# A nanobody against an actinomycete ketosteroid isomerase homolog

The starting design is a nanobody (VHH) set against a ketosteroid isomerase homolog from Actinomycetes, possibly a single domain of that protein. All structures and binding effects described here come from computation, not experiment.

Target sequence: MTSDEQAVRATITGWVQAMKALDFTAGRQYWDSDFDGLVYQPEEHVLPITDWDALLRYWESDTGHVESMLEWDEIATDVAVLGDAAFGFSRLRTRIKLHGADPTFDGEVRCSFVLRRTPAGWRLVHHHESRLVGVDEALESLAG

Starting nanobody, numbered sequentially rather than by an antibody scheme: EVQLVESGGGLVQAGGSLRLSCVASGITLDDDQLAWYRQPPGNERDWVATIWGLIALYADSVKGRFTVSRDNAKNTLYLQMNSLEPEDTATYYCWDFDNKIWGQGTLVTVSS

Co-folded model of the target and the binder:
Amino acid sequence: MTSDEQAVRATITGWVQAMKALDFTAGRQYWDSDFDGLVYQPEEHVLPITDWDALLRYWESDTGHVESMLEWDEIATDVAVLGDAAFGFSRLRTRIKLHGADPTFDGEVRCSFVLRRTPAGWRLVHHHESRLVGVDEALESLAG
Amino acid sequence: EVQLVESGGGLVQAGGSLRLSCVASGITLDDDQLAWYRQPPGNERDWVATIWGLIALYADSVKGRFTVSRDNAKNTLYLQMNSLEPEDTATYYCWDFDNKIWGQGTLVTVSS
Repeated sequence: MTSDEQAVRATITGWVQAMKALDFTAGRQYWDSDFDGLVYQPEEHVLPITDWDALLRYWESDTGHVESMLEWDEIATDVAVLGDAAFGFSRLRTRIKLHGADPTFDGEVRCSFVLRRTPAGWRLVHHHESRLVGVDEALESLAG
Repeated sequence: EVQLVESGGGLVQAGGSLRLSCVASGITLDDDQLAWYRQPPGNERDWVATIWGLIALYADSVKGRFTVSRDNAKNTLYLQMNSLEPEDTATYYCWDFDNKIWGQGTLVTVSS
């Protein structure tokens, strides 16, 4: 593993751990707030967040919706460096306790990351979450 | 004035279906975390279902029979209740976690 691959992996892990802790003061340091092409797609949103101030408000609102992230843990993370860009793909095991609901929200989430090299190090510019759902299961929900 | 108003309650035989509506005014429901609760006669208010964006969670007692959904164009939260049982008899309330407001409730009575 190259030093760039190690740095990219460390950035992704740092962000994942900050999200698990609901610590967005620490978490935002992994992101490039100056990047003009931001995309952040939470699994629960229909459309992505593409504005930095909107993303800060979204993270703040998460602390009001999520009681705790009991699990938000990397099962596997693959990284690749392509010049001054890098991308990552993570499978995360999740167990999320929402305020007011009795059961936890459990399962696997797939995450894509894009990073760019900056003078301060590697920084995230893109994140997409999608929950693992089988095609047959989804089709049955439509028949419902 | 911010309000949530439930409707669609009534008397139904066991095995029947009802659809409850919760219409918001003075706010938009858009991305809010929303829930249905119910209060059986003489008992405390119990959680029924939560919807947060595309995520829906259900109490074990209603899973597979009830479906929560929303229509943001109509600013309305729904609860579809199928295969109703006498134990489902309660006043049903909607709750908005973001705005911290309750509706006034709609009574559902399921006869055996």

The nanobody's CDR2 residues W52, L54, I55 and L57 cover a patch formed by the target's E44, V46, H65, V66, L98 and F105. Q33 in CDR1 and D98 in CDR3 also meet the target's H65, which lies in a helix. Framework residues Y37 and W47, together with F97 in CDR3, face the target loop running from H99 to P103. Each variant is made from the current lead, the best design so far, and compared with it.

## 1. I55L

I55L is predicted to bind more weakly than the starting design. In CDR2, isoleucine rests against the target's E44 and F105, whereas the leucine variant cannot be placed reliably. The two side chains are equal in size and both nonpolar, so shape probably matters here.

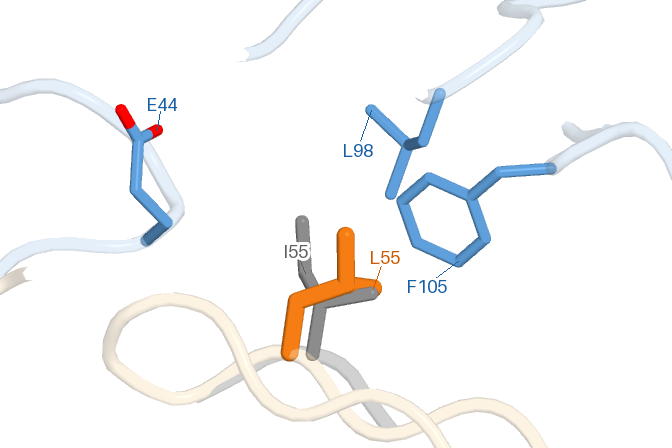
I55L beside target E44, L98 and F105, with the old side chain in gray, the new one in orange and target residues in blue. In every panel, a dashed line is a polar contact in that particular model; a bond that most other predictions lack is treated as absent in the text.

## 2. W52H

W52H is predicted to destabilize the complex greatly. The tryptophan spans the target's E44, H65, V66 and L98 and hydrogen-bonds to H65. With histidine, the pose is uncertain. A smaller, more polar ring presumably cannot cover the same surface.

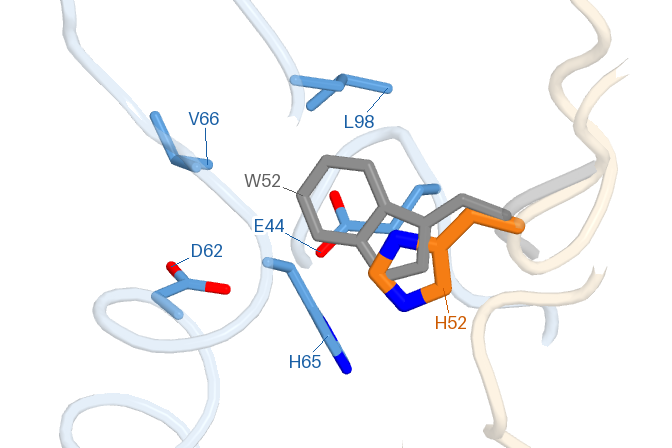
W52H, overlaid on the earlier design's pose, with target E44, D62, H65, V66 and L98.

## 3. L57E

The L57E variant ranks far lower. Leucine lies against the target's L98 and F105, two hydrophobic strand residues, and no dependable pose emerges with glutamate. Burying a carboxylate there would mean stripping away its water with little in return, a likely cause of the loss.

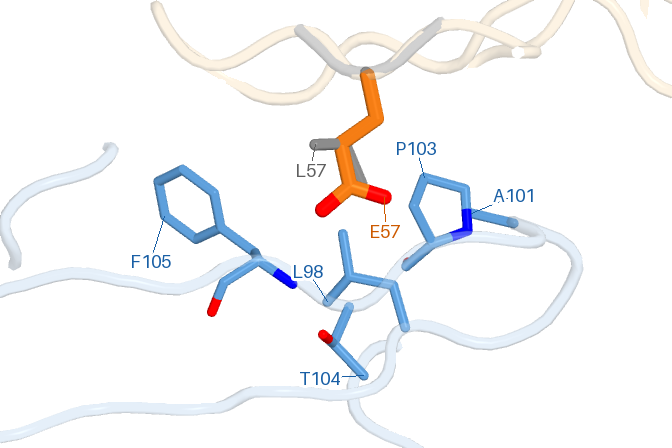
L57E, overlaid on the earlier design's pose, with target L98, A101, P103, T104 and F105.

## 4. D98L

D98L leaves predicted binding about the same. The CDR3 aspartate touches and hydrogen-bonds to the target's H65, while leucine only grazes H65 and S61. The nanobody also loses hydrogen bonds from W52 to H65 and from Y37 to the G100 backbone, but gains one from Q33 to H65. This polar network seems able to rearrange at little cost. The edit is not kept.

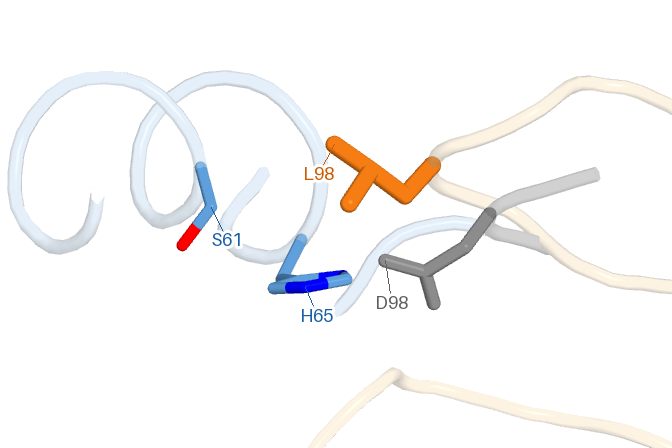
D98L with target S61 and H65.

## 5. I55P

With I55P, the nanobody is predicted to bind much more weakly. Isoleucine's contacts with the target's E44 and F105 give way to an uncertain pose. Proline has less reach and restricts the backbone, and either property could upset the fit of CDR2.

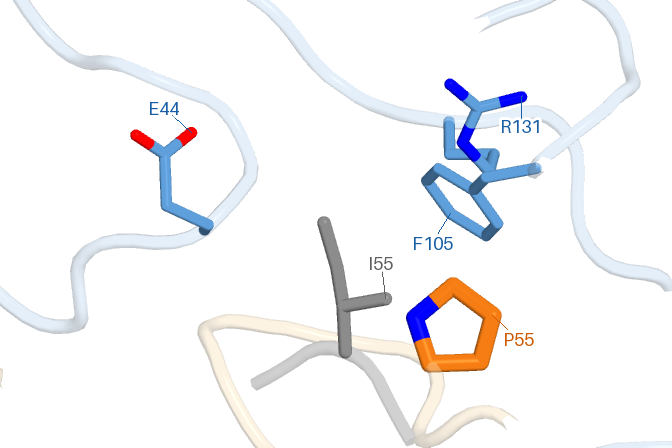
I55P, overlaid on the earlier design's pose, with target E44, F105 and R131.

## 6. Y58L

Y58L ranks level with the current lead. Tyrosine and leucine alike only brush the target's P103, suggesting that the interface makes little use of this CDR2 side chain. Tyrosine stays.

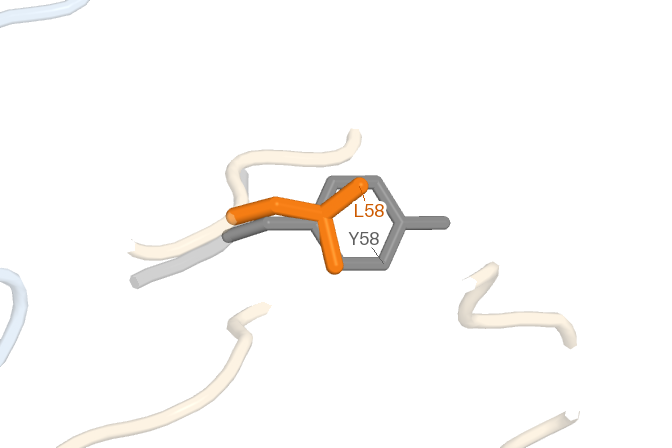
Y58L, with no target residue near enough to be drawn.

## 7. T50V

T50V is predicted to destabilize the complex. This CDR2 threonine makes only glancing contact with the target's A101, yet the valine variant has no reliable placement. So light a contact does not explain the result. Valine has nearly the same shape, so the missing hydroxyl may matter within the nanobody itself.

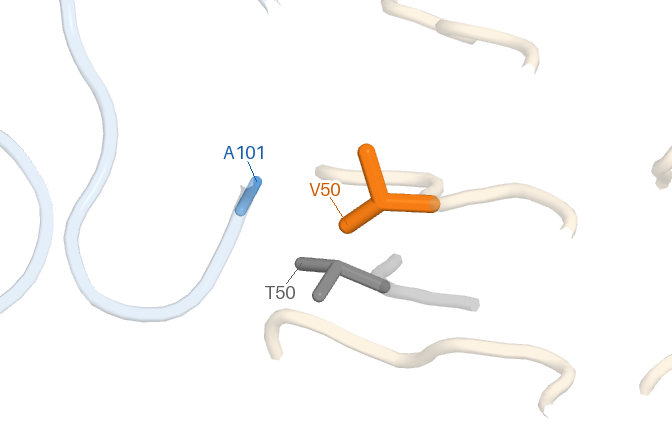
T50V with target A101.

## 8. L54D

L54D ranks far below the current lead. Leucine nestles against the target's E44 and V46, and its backbone hydrogen-bonds to that of E44. With aspartate, the binding pose is unresolved. The edit removes nonpolar surface and brings a negative charge to an acidic loop, so repulsion is a plausible contributor.

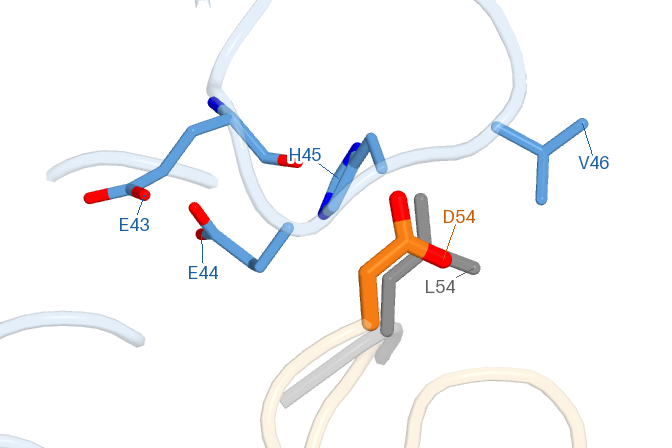
L54D, overlaid on the earlier design's pose, with target E43, E44, H45 and V46.

## 9. I55T

Much weaker binding is predicted for I55T. Isoleucine meets the target's E44 and F105, but the threonine variant yields no trustworthy pose. Threonine is also branched at the beta carbon, though shorter and more polar, so branching alone appears insufficient. The starting design remains the current lead.

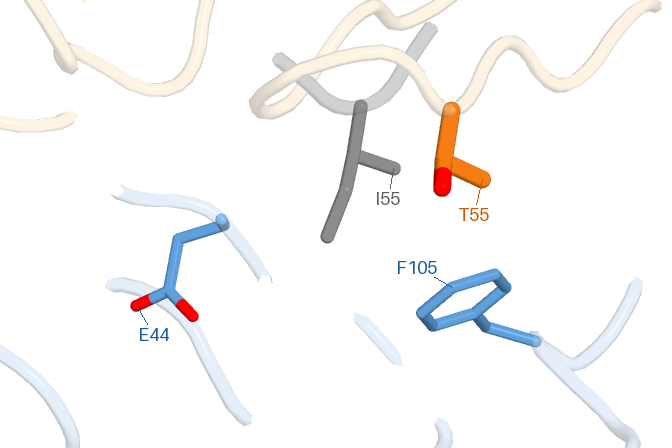
I55T with target E44 and F105.

## 10. F97H

F97H is predicted to bind more tightly. In CDR3, phenylalanine leans on the target's H99 and G100. Histidine keeps the H99 contact and adds a hydrogen bond to the backbone of G64, while the nanobody's Y37 loses its bond to G100. A ring that can both touch the loop and bond to the helix probably suits this spot better than a purely nonpolar one. This variant becomes the current lead.

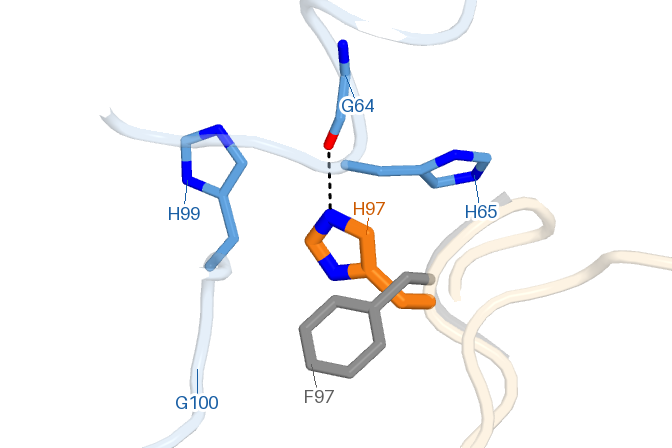
F97H with target G64, H65, H99 and G100.

## 11. A56T

Adding A56T makes no appreciable difference to predicted binding. The CDR2 alanine has no consistent contact with the target, and threonine merely skims F105, apparently too lightly to matter. Alanine is retained.

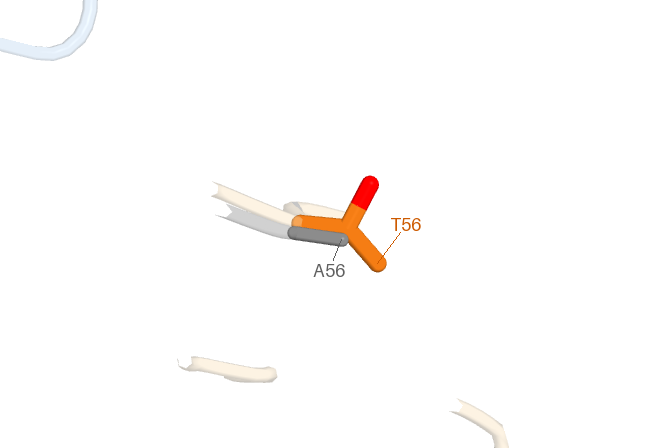
A56T, with no target residue within drawing range.

## 12. D32N

D32N neither raises nor lowers the ranking noticeably. At this CDR1 position, neither aspartate nor asparagine holds a lasting contact with the target, which may explain why removing the charge has so little effect. The edit is set aside.

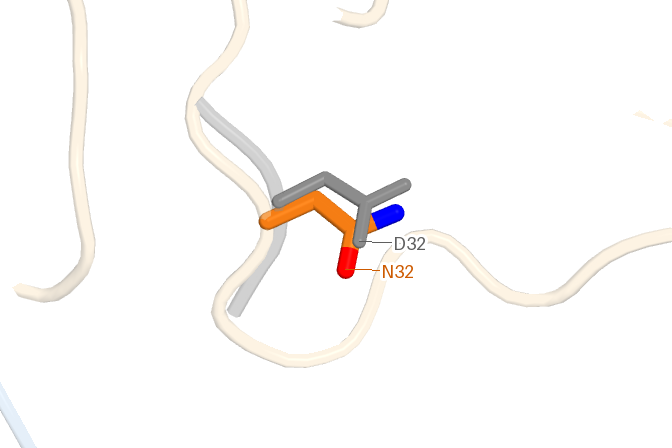
D32N, with no target residue close enough to show.

## 13. I55F

The I55F variant ranks lower. Phenylalanine keeps isoleucine's contacts with the target's E44 and F105 and also reaches E43, so the contacts alone do not account for the drop. Taken together, the edits at this position suggest that a sizeable nonpolar side chain limits the damage, while isoleucine's particular shape fits best.

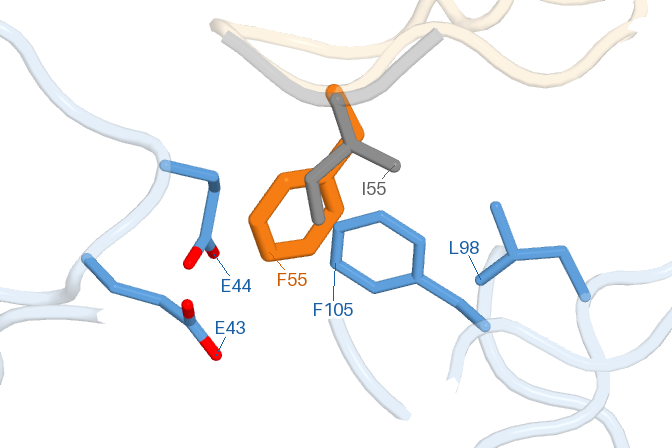
I55F with target E43, E44, L98 and F105.

## 14. D98L

D98L, now in the presence of H97, is predicted to leave the stability of the complex essentially unchanged. Leucine gives up aspartate's hydrogen bond to the target's H65 and only just reaches that residue. The bond from the nanobody's W52 to H65 disappears again. These bonds may be worth little more than the bonds to water they replace. Aspartate stays.

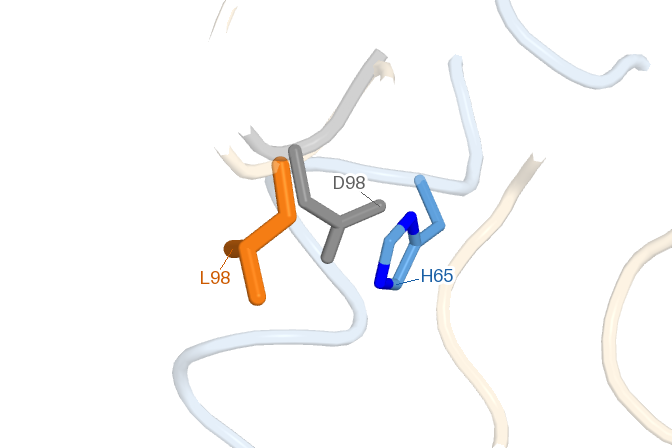
D98L with target H65.

## 15. D98G

D98G ranks about even with the current lead. Glycine retains only a faint contact with the target's H65, and the hydrogen bonds to it from positions 98 and 52 are lost. The nanobody's H97 now lies against H65, perhaps compensating. The aspartate seems dispensable, but removing it offers no advantage and the edit is not adopted.

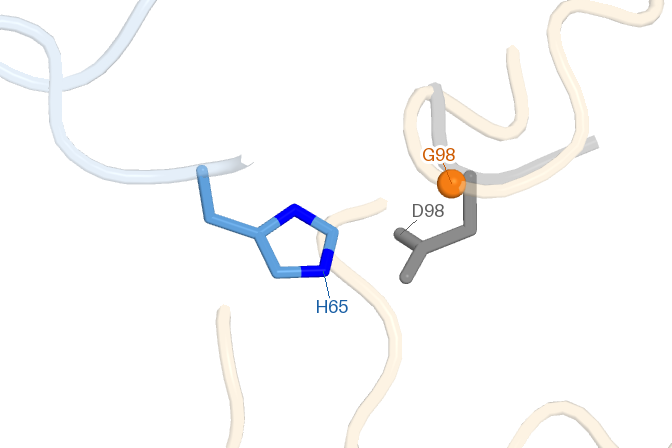
D98G with target H65.

## 16. Q33L

Q33L is predicted to stabilize the complex greatly. In the current lead, this CDR1 glutamine touches the target's H65 and hydrogen-bonds to the H99 backbone. Leucine gives up that bond but stays against H65, and the nanobody's I55 gains contact with E43. The likely benefit is that leucine covers the histidine ring without the cost of burying a polar amide. The edit is carried forward.

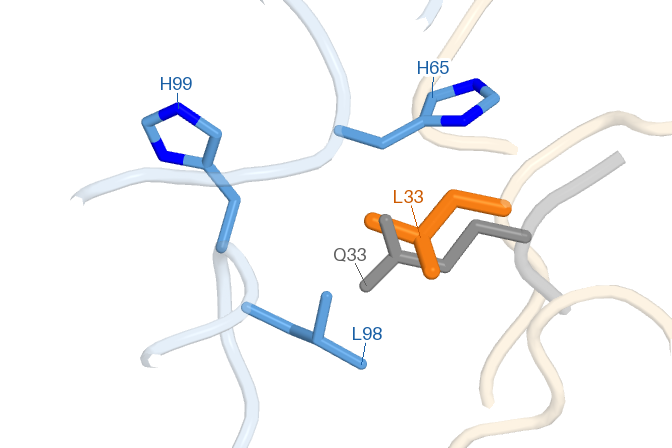
Q33L with target H65, L98 and H99.

## The final design

The best design is Q33L+F97H. It ranks far higher than the starting nanobody, and its interface is predicted with confidence.

Final sequence: EVQLVESGGGLVQAGGSLRLSCVASGITLDDDLLAWYRQPPGNERDWVATIWGLIALYADSVKGRFTVSRDNAKNTLYLQMNSLEPEDTATYYCWDHDNKIWGQGTLVTVSS

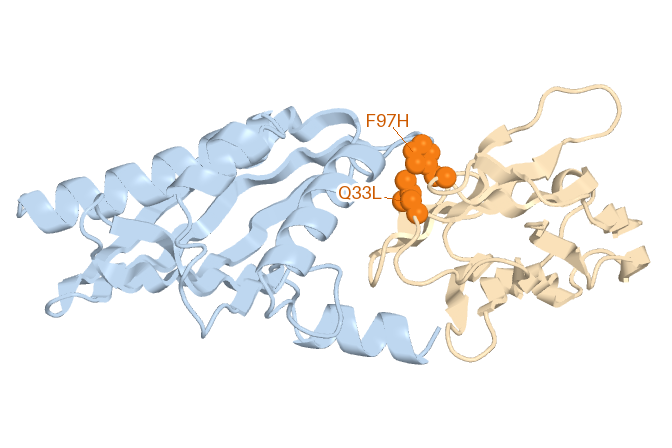
The whole final complex, with the target in pale blue, the nanobody in pale orange and the side chains that differ from the start as orange spheres.

## What this target wants from a binder

The predictions favor a largely hydrophobic CDR2 face: a broad aromatic W52 over the target's H65, V66 and L98, L54 against E44 and V46, I55 between the acidic loop and F105, and L57 on F105. Beside this patch, they favor leucine at binder position 33 against the target's H65, and histidine at 97, where it can bond to the G64 backbone while touching H99. The nanobody's W47 rests on the target's A101 to P103, though it is not varied here.

The computed outcomes argue against acidic side chains at binder positions 54 and 57, histidine at 52, valine in place of T50, and every replacement tried for I55, especially proline and threonine. Positions 32, 56, 58 and 98 tolerate the edits tried, without predicted gain. On this surface, well-fitted nonpolar contact appears to matter more than the number of hydrogen bonds.